User: The target is a 3-hydroxyacyl-[acyl-carrier-protein] dehydratase from Carboxydocella, and the binder is an 88-residue minibinder.

Target sequence: MYPLPHRPPFILLDQWEIVEPGYKARGHKLITACEGWRYWSGPLLWEALGQLAALALGQATMLTGIDTAILHRPLLAGEQLHLEAEIIAFKRGFGKRQGRAWVEGELVGELQGSFVSLERGTKA

Starting binder: SSPRPVINAKFVGPDGSVVRQTADGSNIDALLEHMFNEPYTEIILNVNPDGASAALSEEEREEYREFIRDFVERMRSRAARFLRRQRQ

Where is the site?

Reply: It spans the target's strand from M62 to L71, the helical stretch around P43 and W46, and nearby loops. The binder's third strand pairs with that strand, and its two helices lie alongside. All structures and binding effects here are computed predictions, not laboratory measurements.

User: Binder F36 in helix 1 rests on target P43. In helix 2, L83 touches target F10, and R85 has no steady partner. If we make F36L/L83A/R85Y, do we lose affinity?

Reply: Yes, predicted affinity falls sharply. L36 still meets target P43, A83 touches target F10 and W37, and Y85 finds no lasting partner. Two smaller hydrophobic side chains may fill the interface less well, but their effects cannot be separated.

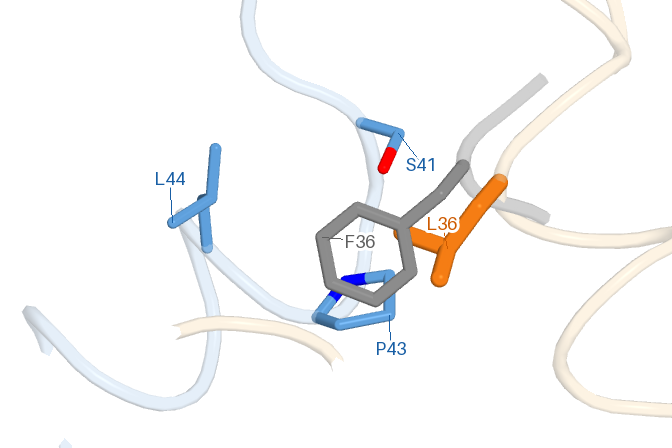
F36L near target S41, P43 and L44, with the old side chain gray, the new one orange and target residues blue. Throughout, dashed lines are the polar contacts of just the one model drawn; a bond that most other predictions lack is treated as absent in the text.

User: The backbone of binder loop residue E38 hydrogen-bonds to target Y39, and I68 in helix 2 covers target L63 through I66. How would you describe the impact of E38P/I68V?

Reply: Positive, most likely, and this becomes the baseline. P38 lies against target Y39, V68 keeps target T64 and G65, and binder V47 gains backbone pairing with target I66. The smaller valine may let the strands close up, though proline could also help by stiffening the loop.

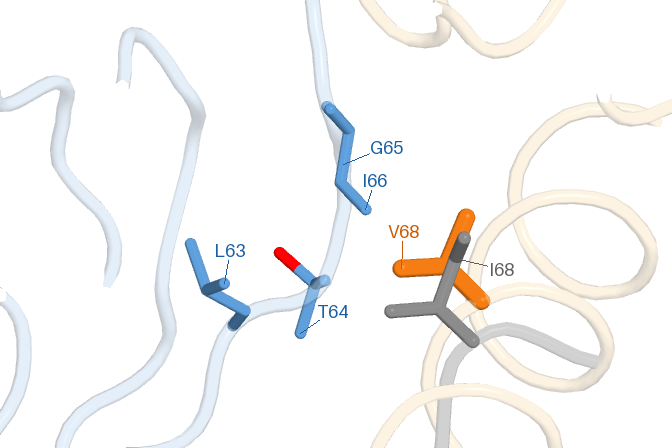
I68V beside target L63, T64, G65 and I66.

User: Binder M35 contacts target P43 and W46, R69 meets target M62, and L83 now sits against target F10, L12 and L44. Is M35L/R69Q/L83R tolerated without loss of affinity?

Reply: Yes, and predicted affinity even improves, so all three carry forward. L35 and Q69 keep the same partners, while R83 lies against target W37 and hydrogen-bonds to the target's E35 backbone. Arginine's long stem and polar tip plausibly suit this loop, although its contribution is not isolated.

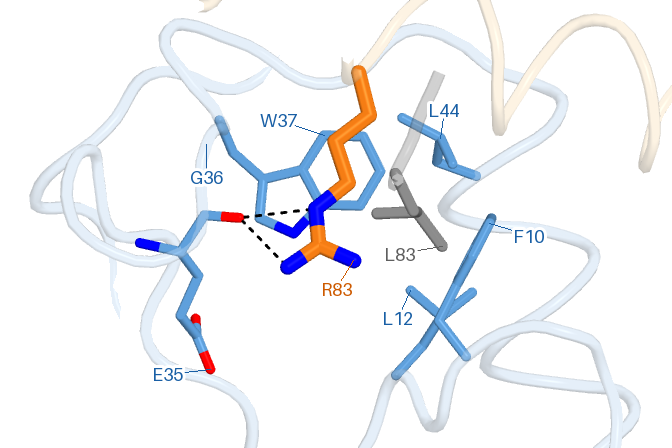
L83R among target F10, E35, G36 and W37.

User: In the binder's third strand, E42 hydrogen-bonds to target H72, and I43 both touches and pairs backbones with target L71. Describe the binding consequence of E42D/I43E.

Reply: Decline, and a steep one in the predictions. No reliable bound arrangement emerges, so the new contacts are unknown. Glutamate probably puts a charge into a hydrophobic spot, and the shorter aspartate may not reach the histidine.

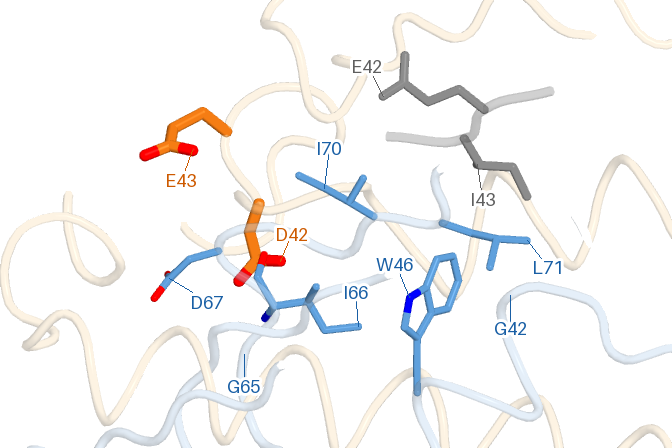
E42D/I43E laid onto the baseline pose, near target W46, I70 and L71.

User: Binder F36 touches target P43. Q86, near the end of helix 2, lies along target W37, R38 and Y39, hydrogen-bonding to the latter two's backbones. Is F36L/Q86A a stronger binder?

Reply: No, it is predicted to be much weaker. L36 keeps target P43 and adds a backbone hydrogen bond to target Y39, but A86 only grazes target G36. Losing glutamine's hydrogen bonds is a likely cost, and binder E42 also leaves target H72.

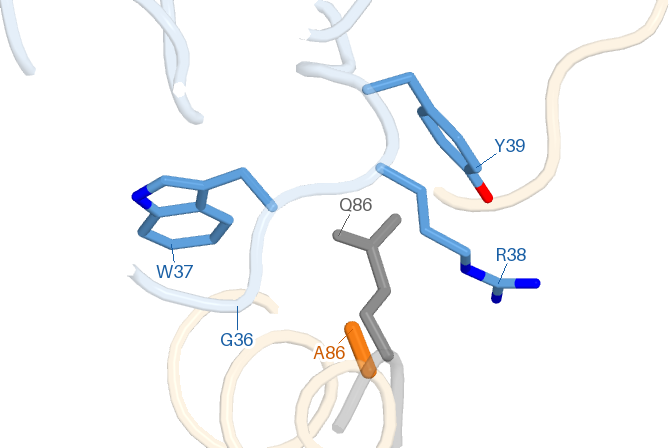
Q86A beside target G36, W37, R38 and Y39.

User: Binder T41 pairs backbones with target R73, N46 brushes target I66 through T68, and V68 covers target L63 through I66. Does T41I/N46Q/V68I disrupt association?

Reply: Yes, modelled association weakens. I41 keeps the backbone bond and Q46 remains peripheral, while I68 loses target I66 and binder P38 leaves target Y39. This fits a preference for valine at binder position 68, without proving one.

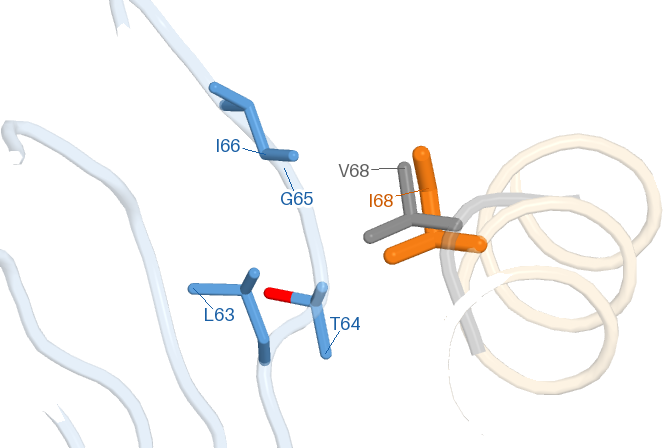
V68I against target L63, T64, G65 and I66.

User: Binder V47 touches and pairs with target I66, while F82 in helix 2 contacts target W37, Y39 and L44. If we make V47F/F82L, do we lose affinity?

Reply: Yes, computed affinity falls. F47 still touches target I66 but loses the backbone pairing, and L82 retains only target W37. A bulky ring may crowd the paired strands, while leucine seems too small to span the aromatic patch.

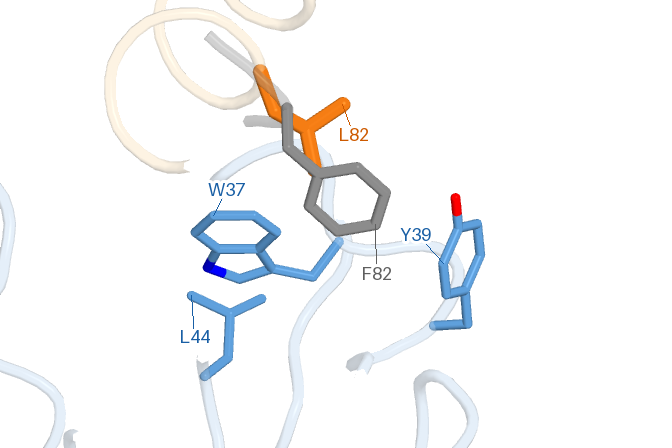
F82L near target W37, Y39 and L44.

User: With binder F36 on target P43 and F82 on that same patch, how would you describe the impact of F36L/F82N?

Reply: Negative, most likely. L36 again touches target P43 and bonds to target Y39 through its backbone, while N82 scarcely reaches that tyrosine. A small polar group probably replaces the ring poorly. Every F36L variant so far has weaker predicted binding, but each includes other mutations.

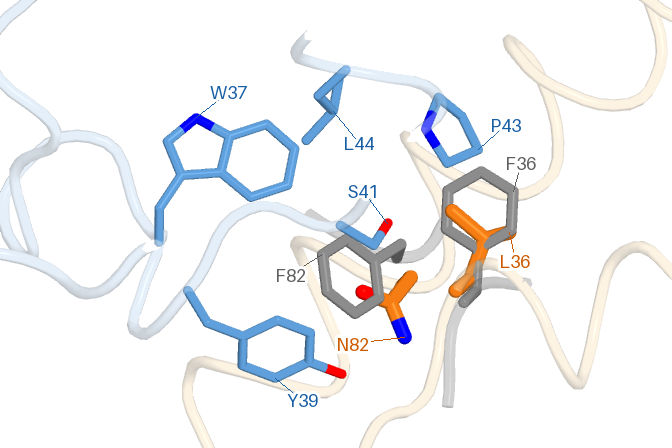
F36L/F82N around target W37, Y39, P43 and L44.

User: Binder T41 has its backbone bond to target R73, and Q86 holds the target's W37 to Y39 loop. Is T41I/Q86F tolerated without loss of affinity?

Reply: No, predicted affinity drops. I41 preserves the backbone bond, but F86 makes no lasting contact. Phenylalanine cannot supply glutamine's side-chain hydrogen bonds, which is a plausible cause.

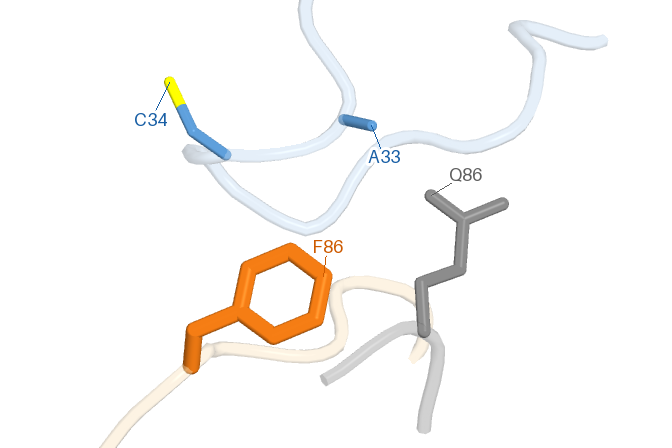
Q86F near target A33 and C34, with the old binder laid onto the new pose.

User: Binder P38 rests on target Y39, which Q86 also contacts. Describe the binding consequence of P38Y/Q86L.

Reply: Decline, predicted to be large. Neither Y38 nor L86 settles against the target. Leucine is close to glutamine in size but lacks its amide, and removing proline may also loosen the binder's loop.

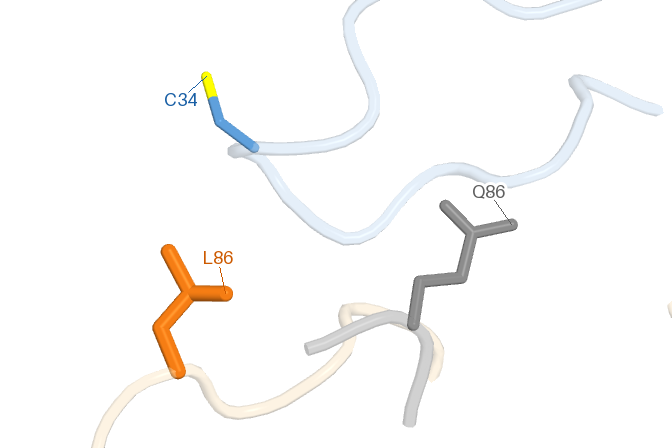
Q86L near target C34, with the old binder laid onto the new pose.

User: Binder L45 pairs with target A69 and contacts target W46, I66 and A69. D50 skims target D67 and S114, and A80 skims target F10. Is L45N/D50E/A80D a stronger binder?

Reply: No, it is expected to be far weaker, and no dependable complex is predicted. Asparagine in the hydrophobic middle of the interface is a likely problem, as is aspartate beside the target's phenylalanine.

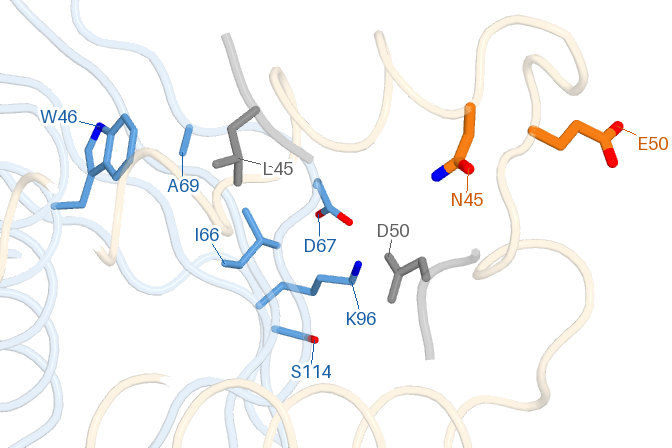
L45N/D50E laid onto the baseline pose, near target W46, I66, D67 and A69.

User: Binder loop residue D50 lightly touches target D67 and S114, while R83 contacts target W37 and bonds to the target's E35 backbone. Does D50F/R83Q disrupt association?

Reply: Yes, association weakens in the model. F50 has no steady partner, while Q83 keeps both interactions and adds target G36. These contacts do not readily explain the decline.

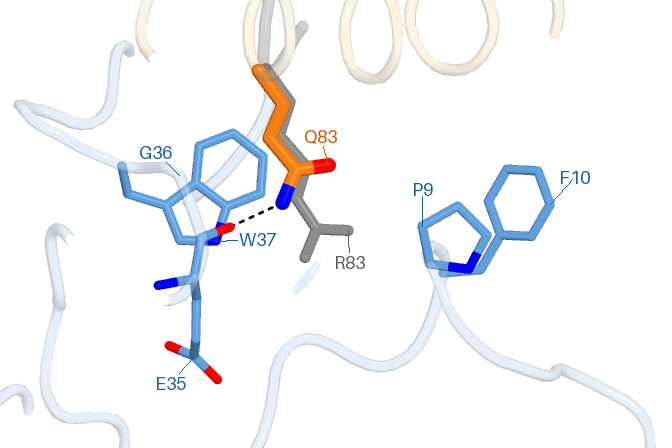
R83Q beside target E35, G36 and W37.

User: Binder N46 brushes the target strand, and Q86 bonds to the backbones of target R38 and Y39. If we make N46T/Q86N, do we lose affinity?

Reply: Yes, predicted affinity falls. T46 stays marginal, while N86 bonds to the target's G36 backbone instead and loses target W37 and Y39. Asparagine keeps the amide but is one carbon shorter, suggesting that reach matters too.

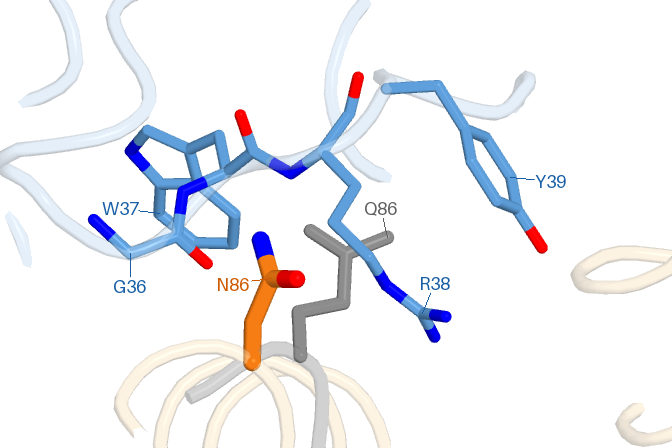
Q86N along target G36, W37, R38 and Y39.

User: Binder loop residue Y40 grazes target S41 and P74, and L45 contacts target W46, I66 and A69. How would you describe the impact of Y40L/L45I?

Reply: Negligible, most likely, so the baseline stands. L40 settles on target P74. I45 loses target I66 but keeps target W46 and the pairing with target A69. A similar hydrophobic side chain appears acceptable here.

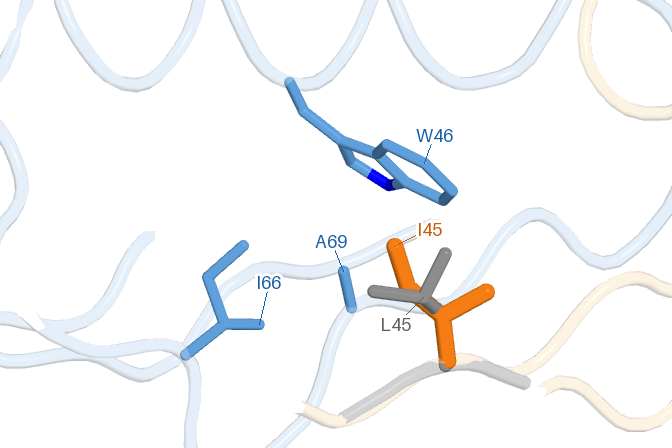
L45I near target W46, I66 and A69.

User: Binder I43 pairs with target L71, R65 in helix 2 touches target T64 and F94, and Q86 holds the target's W37 to Y39 loop. Is I43L/R65L/Q86M tolerated without loss of affinity?

Reply: No, the predicted loss is large. L43 keeps its pairing and touches target W46, L65 keeps only target T64, and M86 meets only target G36. Binder E42 also loses target H72. The missing glutamine bonds are again a suspect, though the other mutations may contribute.

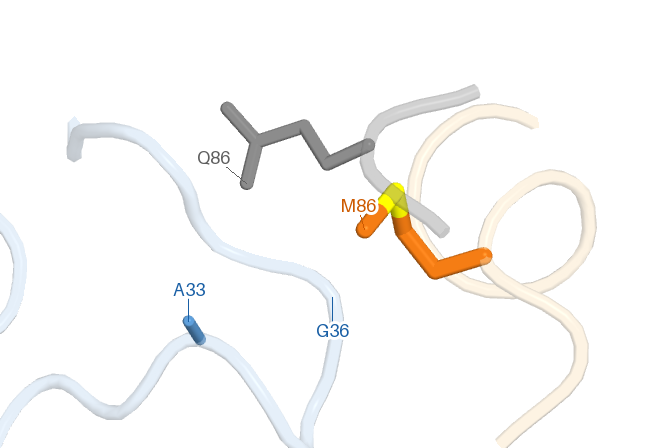
Q86M near target A33 and G36, with the old binder laid onto the new pose.

User: Binder T41 pairs backbones with target R73, and R65 lies against target T64 and F94. Describe the binding consequence of T41P/R65I.

Reply: Improvement, as predicted, making this the baseline. P41 gives up the backbone bond and only brushes target L71 through P74. I65 keeps target T64, and binder F36 gains target L44. The contacts explain little of the gain, but proline may hold the loop in a shape that suits the neighboring strand.

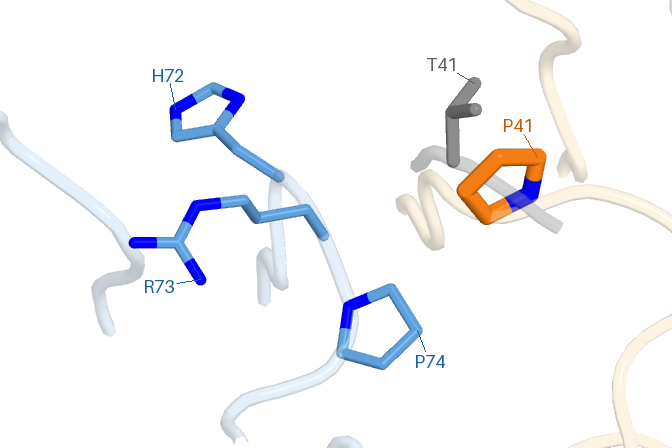
T41P beside target H72, R73 and P74.

User: Binder L35 touches target P43 and bonds to target S41. R76 forms a salt bridge with target E47, and R83 contacts target F10, G36 and W37 while bonding to the target's E35 backbone. Is L35F/R76L/R83Y a stronger binder?

Reply: No, it is predicted to be much weaker. F35 keeps the same contacts, but L76 cannot form the salt bridge, and Y83 loses the hydrogen bond and target F10. Losing these polar interactions probably outweighs any benefit of added hydrophobic surface.

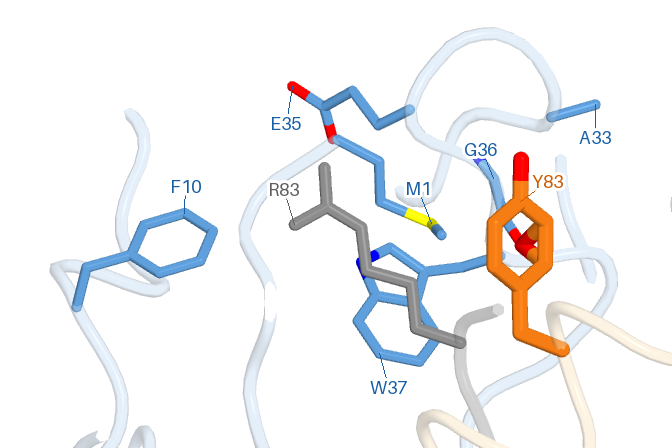
R83Y among target F10, E35, G36 and W37.

User: Which design is best overall?

Reply: The one carrying M35L/E38P/T41P/R65I/I68V/R69Q/L83R. Its interface is confidently modelled, and its predicted binding is far better than the starting binder's.

Final binder: SSPRPVINAKFVGPDGSVVRQTADGSNIDALLEHLFNPPYPEIILNVNPDGASAALSEEEREEYIEFVQDFVERMRSRAARFRRRQRQ

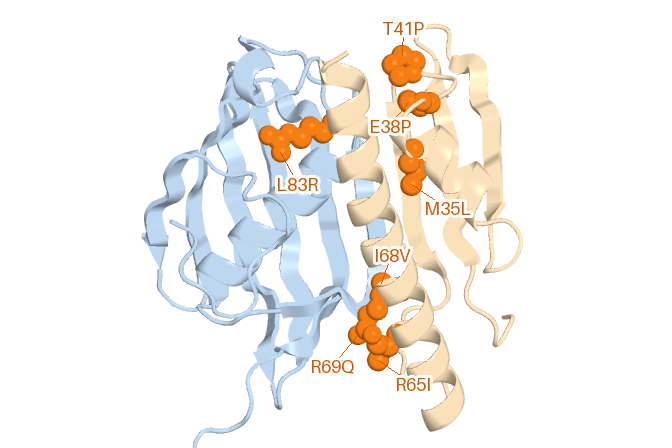
The whole final complex, with the target pale blue, the binder pale orange and the changed side chains as orange spheres.

User: What does this target want from a binder?

Reply: The predictions favor a binder strand that pairs with target I66, A69 and L71 through hydrophobic V47, L45 and I43, with isoleucine apparently acceptable at 45. Alongside, they favor binder L35 and F36 over target P43, a compact V68 against target G65, and prolines at binder positions 38 and 41.

Helix 2 does best with aromatic F82 against target W37, Y39 and L44, and with long polar side chains: R76 for target E47, R83 for the target's E35 backbone, and Q86 for the backbones of target R38 and Y39. Every variant replacing that glutamine has weaker predicted binding.

Since mutations always come in groups, these preferences are inferences. They argue against polar side chains at binder positions 43 and 45, bulk at 47, smaller residues at 36 or 82, and hydrophobic replacements for the polar anchors of helix 2.